The target is the ECF RNA polymerase sigma factor SigD from Planctomycetia.

Target sequence: MDATQTRTLQTESARSRAELARNWVKVQPSLMAFVVASTPQFSDAEDLLQDVAAEIAIRYDEYDNSRPFLPWALWIAKIKIADFYRGKRRDRVLFMGEAMDALADACSRVQQLMTEERDLLEYCLDQLTERSRRLLGLRYSDDLKPKQIADELGTSMGSVRVTLSRIRTTLMDCVQKRAAGEANVGN

Starting minibinder sequence: MRRFRKLMRLASAYLAATDDDDDEEAFFRFWAKILKNLDPEERAEEALAGAHFRYLLRRYFRSRRRR

The predicted pose of the binder on its target:
Amino acid sequence: MDATQTRTLQTESARSRAELARNWVKVQPSLMAFVVASTPQFSDAEDLLQDVAAEIAIRYDEYDNSRPFLPWALWIAKIKIADFYRGKRRDRVLFMGEAMDALADACSRVQQLMTEERDLLEYCLDQLTERSRRLLGLRYSDDLKPKQIADELGTSMGSVRVTLSRIRTTLMDCVQKRAAGEANVGN
Amino acid sequence: MRRFRKLMRLASAYLAATDDDDDEEAFFRFWAKILKNLDPEERAEEALAGAHFRYLLRRYFRSRRRR
Repeated sequence: MDATQTRTLQTESARSRAELARNWVKVQPSLMAFVVASTPQFSDAEDLLQDVAAEIAIRYDEYDNSRPFLPWALWIAKIKIADFYRGKRRDRVLFMGEAMDALADACSRVQQLMTEERDLLEYCLDQLTERSRRLLGLRYSDDLKPKQIADELGTSMGSVRVTLSRIRTTLMDCVQKRAAGEANVGN
Repeated sequence: MRRFRKLMRLASAYLAATDDDDDEEAFFRFWAKILKNLDPEERAEEALAGAHFRYLLRRYFRSRRRR
């Protein structure tokens, strides 16, 4: 391989890595949601997403640039999720195939909303009382189930579920109001 | 705005449905109901919205642990 071929290959490789990085940023929220929705445990989803990211990078040369990136990335994710379920009960493997197809189709419909949601939600989380944020942290950062939270706080599981539901409703109302305010600004 | 409000309500419903003690069995029971439903696309959007919401919550609280 002469020096000209080596320089050309190195330039094409750098361009491909830059293109991959840009594509990844655009689809990462949708891929994350897809993987989390496809597994019962959040820790398994985190491990799978790392595997998906690695596989996408390894196989990026196979991606056809004339076609949308998200469907190709979802196809890679389906393969890794199928591998995850391969030691599981057979009825669950076949069943999840149908679920993953429905999830992949839905990803295209909601992708834009997912990319715009982050800042709105973080603002609204800052507006919650410290008690409400603590409860959300126990559930979603520490991965404690409502029964475990109830035990830790000395209350009932039903009370925890009602309170979590109220907090989620408060967040939903806050995010909606803030999003509506942003839409009205342009008028 | 109507789609965004719908997405947030769907997210809340998904999060409530996945709070069961036996995560794996509850997860597959939830999906069994979805695939039998007349509107599986809306249920898939519900699951995606909930999964994304859960991820953003986890990300938010992990960033605060450093403070």

Every structure and binding effect described here is a computational prediction, not a measurement.

## Position 52

Swapping binder histidine 52 to methionine leaves predicted affinity essentially unchanged, and the starting design remains the current lead. In helix 3, the histidine touches target Met114 and hydrogen-bonds to target Glu117. Methionine gives up that bond but reaches target Pro29 and Ala33, so nonpolar contact may offset the polar loss.

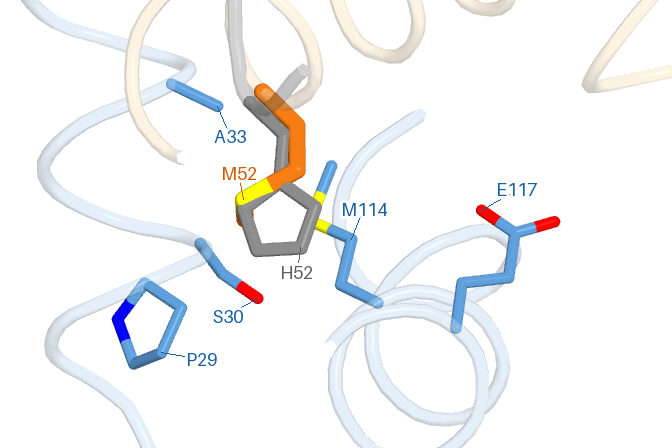
Binder histidine 52 (gray) to methionine (orange), with target Pro29, Ala33, Met114 and Glu117 in blue. The close-ups each come from a single predicted structure, whose polar contacts are dashed; the text follows the consensus of the predictions, so the two can differ.

## Position 47

Changing binder alanine 47 to proline is expected to reduce affinity sharply, and the swap is dropped. The alanine only grazes target Ala37 and Leu103, and the variant cannot be placed reliably on the target. Proline lacks a backbone amide hydrogen, so it probably disrupts helix 3.

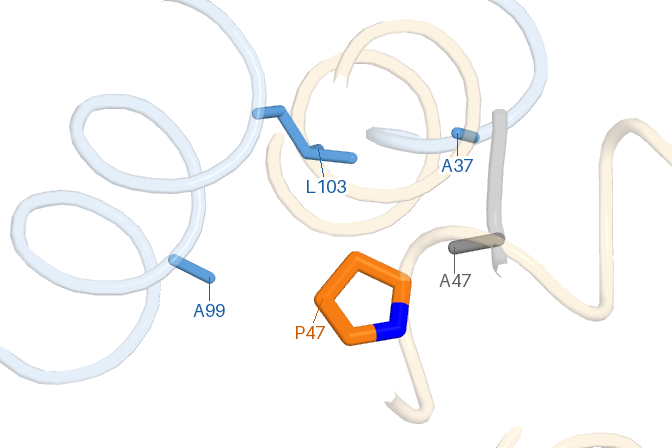
Binder alanine 47 to proline, overlaid on the earlier pose, with target Ala37, Ala99 and Leu103.

## Position 8

The swap of binder methionine 8 to arginine ranks better, and this variant becomes the current lead. In the N-terminal loop, methionine lies against target Glu117 and Met172. Arginine keeps the latter contact and forms a salt bridge with target Asp173, a charge pairing that plausibly accounts for the gain.

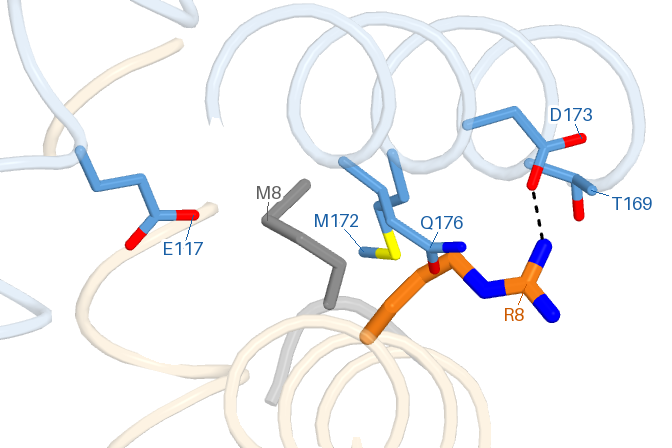
Binder methionine 8 to arginine, with target Glu117, Met172 and Asp173.

## Position 58

Changing binder arginine 58 to tyrosine is predicted to strengthen binding, and the swap is carried forward. The arginine, in helix 3, contacts target Phe42 and forms salt bridges with target Glu46 and Asp143. Tyrosine sits against target Phe42, Tyr140 and Asp143 and hydrogen-bonds to target Arg139 and Asp143. A ring bearing a hydroxyl appears to suit this mixed aromatic and polar patch better than a positive charge does.

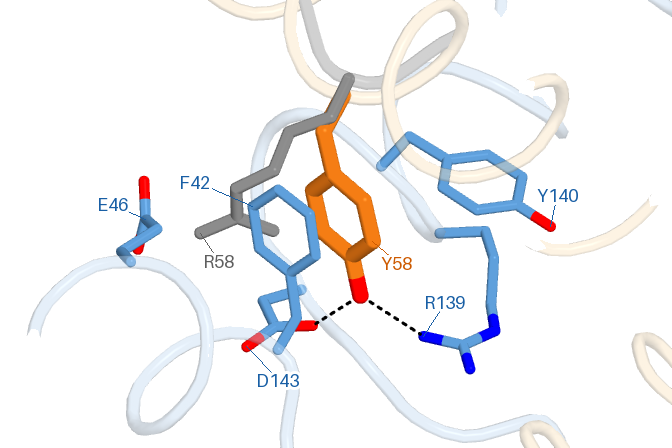
Binder arginine 58 to tyrosine, with target Phe42, Glu46, Arg139, Tyr140 and Asp143.

## Position 21

For binder aspartate 21 to tyrosine, the predicted effect is neutral, so the current lead stands. This loop aspartate makes only glancing contact with target Lys145, Lys147 and Met157. Tyrosine meets target Pro40, and its backbone hydrogen-bonds to target Gln41. Losses elsewhere, including the contact between binder Phe27 and target Ala37, may cancel these gains.

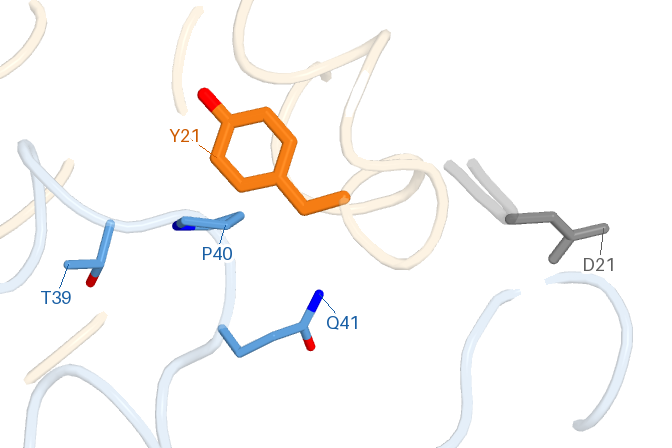
Binder aspartate 21 to tyrosine, with the earlier binder overlaid on the new pose beside target Thr39, Pro40 and Gln41.

## Position 4

Swapping binder phenylalanine 4 to leucine is expected to enhance affinity, and the change joins the current lead. Either side chain contacts target Leu113 from the N-terminal loop. A distant salt bridge appears between binder Glu24 and target Arg89, but the local contacts do not explain the improvement.

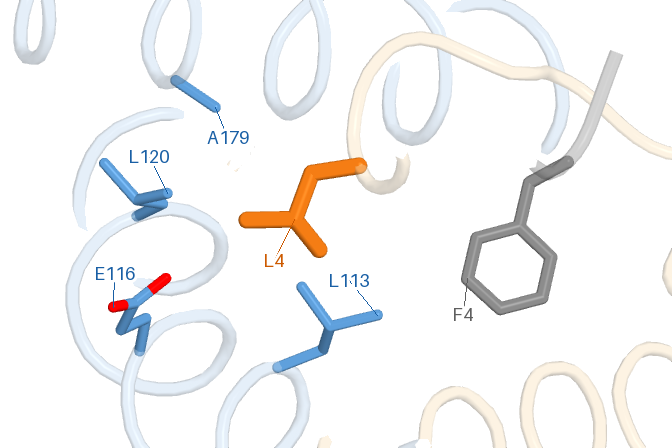
Binder phenylalanine 4 to leucine, with the earlier binder overlaid on the new pose beside target Leu113, Glu116, Leu120 and Ala179.

## Position 18

The variant taking binder threonine 18 to glutamate ranks worse and is set aside. Both residues hydrogen-bond to target Arg139 through the helix 1 backbone. Glutamate adds salt bridges with target Arg139 and Arg168 and a hydrogen bond to target Tyr140, which would ordinarily look favorable. Binder Asp19 already pairs with those arginines in the current lead, so a neighboring carboxylate may compete with it.

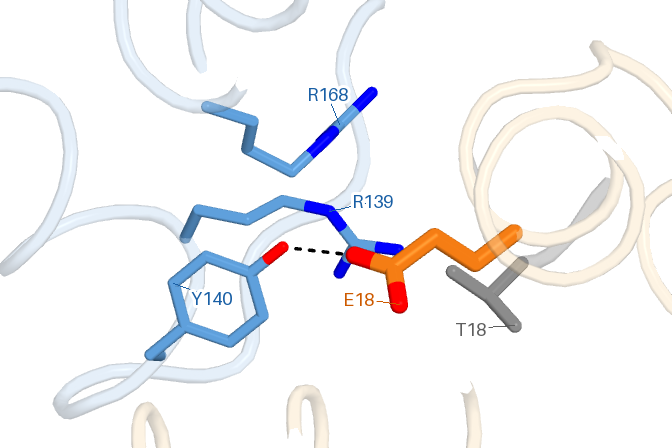
Binder threonine 18 to glutamate, with target Arg139, Tyr140 and Arg168.

## Position 15

The predicted effect of changing binder leucine 15 to valine is negative, so leucine stays. Both touch target Arg168 from helix 1, but in the variant binder Asp19 loses its salt bridge with that arginine and its contact with target Pro146. Valine is shorter and less suited to helices, and may shift this segment.

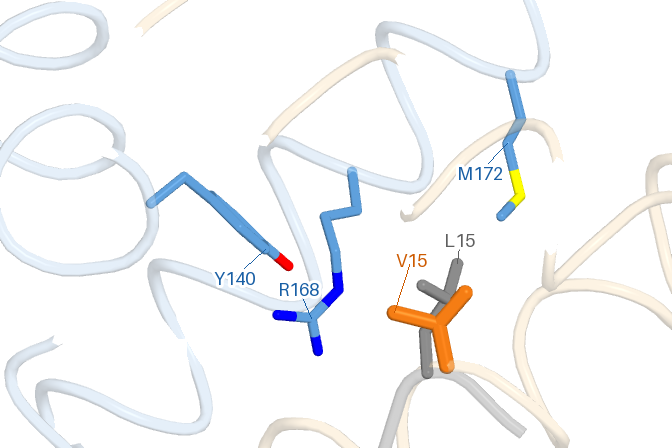
Binder leucine 15 to valine, with target Tyr140, Arg168 and Met172.

## Position 56

Swapping binder leucine 56 to glycine leaves the ranking about the same, and the swap is not kept. Leucine rests against target Glu117, Arg118 and Leu121, whereas glycine only brushes the last of these. Binder His52 also loses its hydrogen bond to target Glu117. These helix 3 contacts apparently contribute little to predicted affinity.

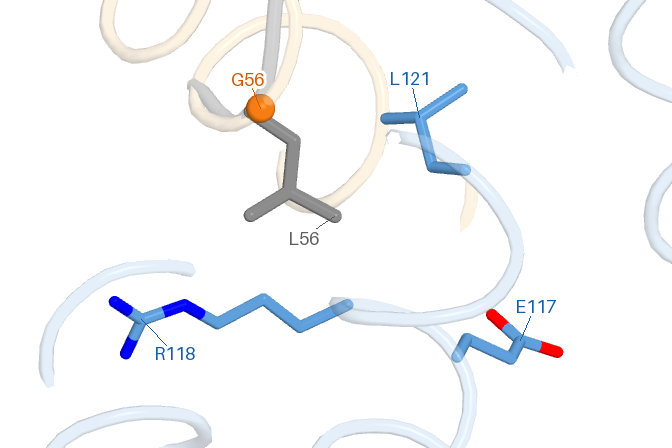
Binder leucine 56 to glycine, with target Glu117, Arg118 and Leu121.

## Position 51

Changing binder alanine 51 to isoleucine is predicted to weaken binding greatly, and alanine is retained. Its methyl group fits against target Ala33, Val36 and Ala37. Isoleucine instead contacts target Ala37, Leu103 and Cys107, and distant interactions vanish, including the salt bridge from binder Glu24 to target Arg89. The added bulk probably forces helix 3 to sit differently.

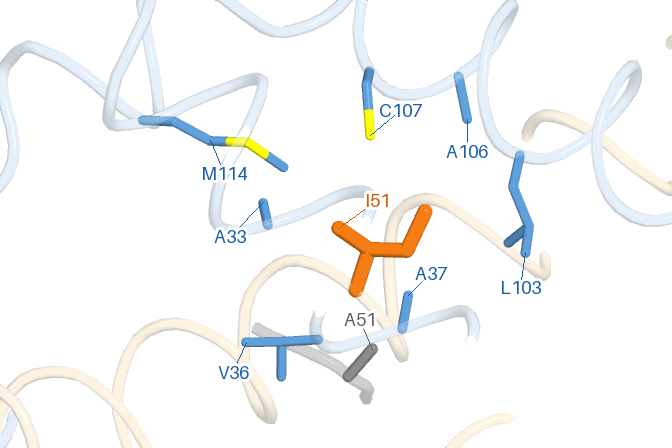
Binder alanine 51 to isoleucine, with target Ala33, Val36, Ala37, Leu103 and Cys107.

## Position 58 revisited

The variant changing binder tyrosine 58 to aspartate ranks far worse and is discarded. Aspartate still touches target Phe42 but loses the ring's contacts with target Tyr140 and Asp143, including the hydrogen bond to the latter. It also brings negative charge near target Glu46 and Asp143, the original arginine's partners, so repulsion may compound the lost packing.

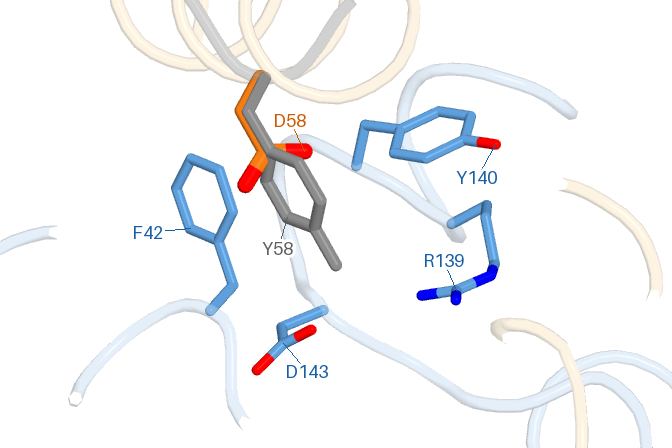
Binder tyrosine 58 to aspartate, with target Phe42, Arg139, Tyr140 and Asp143.

## Position 57

Swapping binder leucine 57 to valine is expected to reduce affinity, so the current lead holds. From helix 3, leucine spans target Leu125, Tyr140 and Arg168, while valine reaches only the tyrosine. Neighboring binder Tyr58 also loses its contact with target Tyr140 and its hydrogen bond to target Asp143. The site seems to need leucine's longer reach.

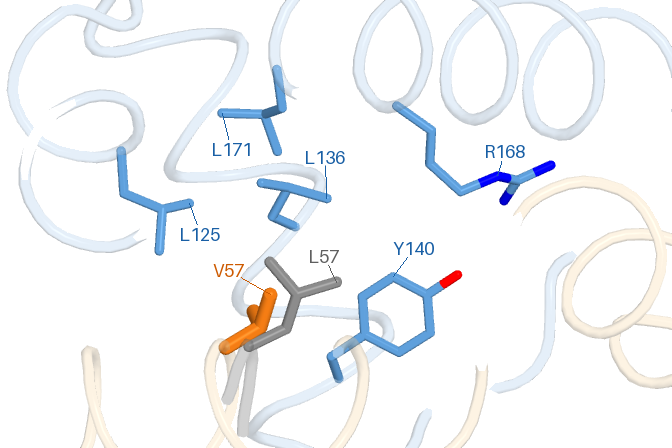
Binder leucine 57 to valine, with target Leu125, Tyr140 and Arg168.

## Position 5

Changing binder arginine 5 to threonine has no appreciable predicted effect and is not adopted. Both residues merely skim target Gln176 from the N-terminal loop, consistent with a peripheral position where length and charge matter little.

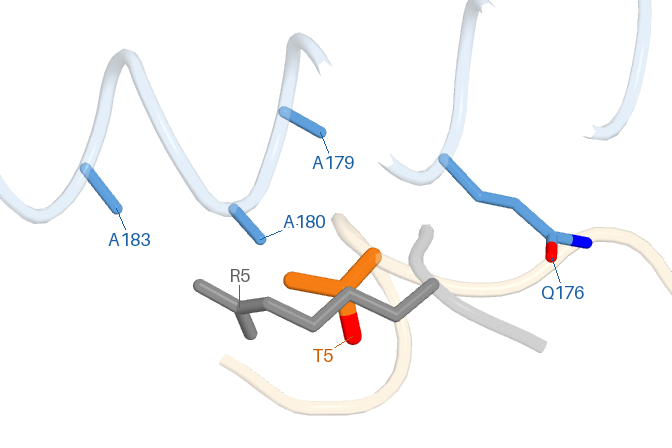
Binder arginine 5 to threonine, with target Gln176, Ala179, Ala180 and Ala183.

## Position 27

For binder phenylalanine 27 to arginine, the predicted effect is strongly negative, and phenylalanine stays. Its ring extends from helix 2 across target Ala37, Ser38, Thr39, Pro40 and Met96. Arginine replaces all of this with a hydrogen bond to the backbone of target Thr39, probably too little to repay the lost packing and the placement of a charge on an uncharged patch.

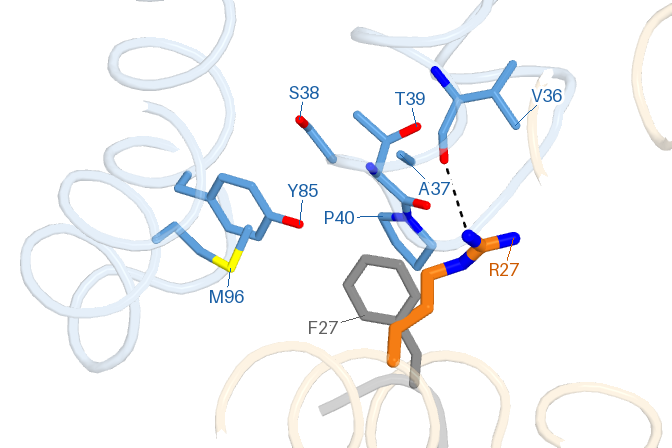
Binder phenylalanine 27 to arginine, with target Ala37, Ser38, Thr39, Pro40 and Met96.

## Position 41

The swap of binder glutamate 41 to phenylalanine ranks about level with the current lead and is not carried forward. The helix 3 glutamate lies near the like-charged target Asp105. Phenylalanine removes that pairing, contacts target Ala102 and Asp105, and keeps the backbone hydrogen bond to target Arg109. The contacts leave it unclear why no benefit follows.

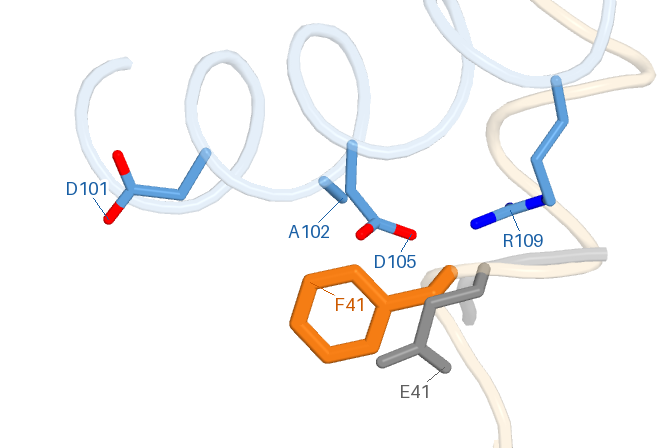
Binder glutamate 41 to phenylalanine, with target Ala102, Asp105 and Arg109.

## Position 32

Changing binder alanine 32 to leucine is predicted to weaken binding, and the variant is dropped. Both residues contact target Phe95 from helix 2, so the larger side chain finds no new partner. Elsewhere, binder Leu4 loses target Leu113 and binder Leu48 loses target Phe34, suggesting that the extra volume nudges the binder out of position.

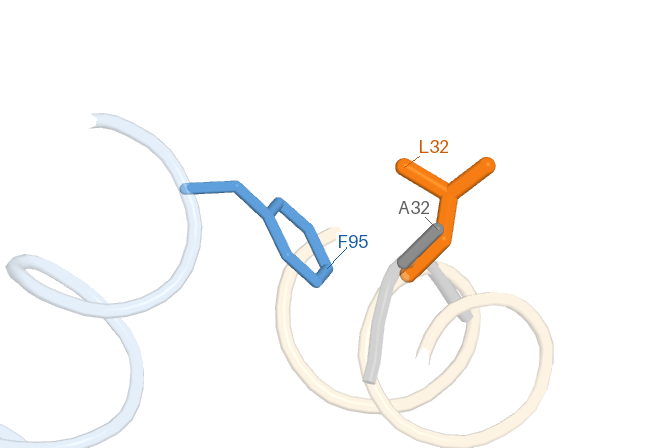
Binder alanine 32 to leucine, with target Phe95.

## Position 20

Swapping binder aspartate 20 to glutamine leaves expected affinity much as it is, and the current lead is unchanged. The loop aspartate is at the fringe of target Lys145 and Arg161, and glutamine stays just as loosely associated with the arginine. The charge here appears dispensable.

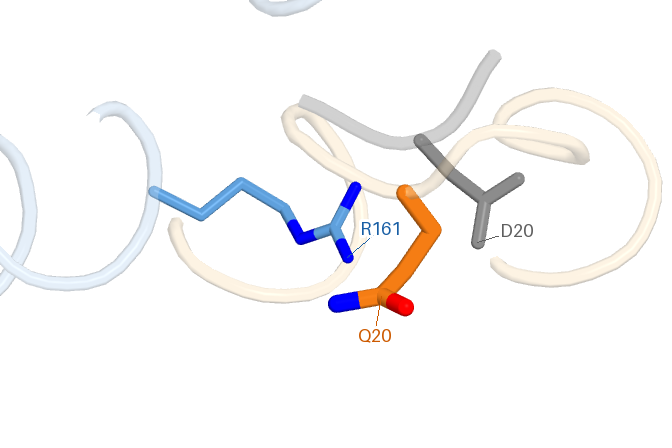
Binder aspartate 20 to glutamine, with target Arg161.

## Overall best design

The best design combines the binder swaps methionine 8 to arginine, arginine 58 to tyrosine and phenylalanine 4 to leucine. It ranks far better than the start, and its interface is predicted with confidence.

Final minibinder sequence: MRRLRKLRRLASAYLAATDDDDDEEAFFRFWAKILKNLDPEERAEEALAGAHFRYLLYRYFRSRRRR

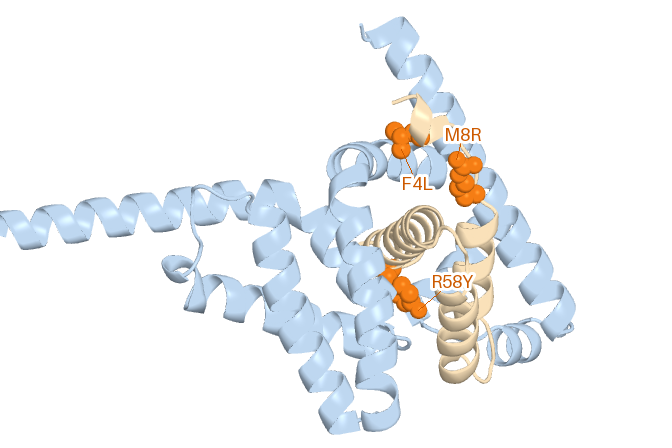
The final complex, with the target in pale blue, the binder in pale orange and side chains that differ from the start as orange spheres.

## What the predictions favor

The predictions favor closely fitted nonpolar and aromatic side chains along binder helices 2 and 3. These include phenylalanine at 27 against target Pro40 and Met96, leucine at 57 against target Leu125 and Tyr140, and tyrosine at 58, which meets target Phe42 and Tyr140 while hydrogen-bonding to target Asp143. Small alanines are preferred at binder positions 32 and 51, and leucine over valine at 15 in helix 1. Binder Phe28, Trp31, Leu48, Phe53 and Phe61 also make broad modelled contacts, although no variant tests them.

In the binder's N-terminal loop, Leu4 and Arg8 are favored for less certain reasons: the salt bridge first seen for Arg8 is absent from the final model. Binder positions 5, 20, 21, 41, 52 and 56 each tolerate the swap tried.

The binder changes predicted to cost most are proline at 47 within helix 3, extra bulk at 51, and a charged residue in place of the ring at 27 or 58. Added salt bridges are not reliably favorable either, as glutamate at binder position 18 illustrates.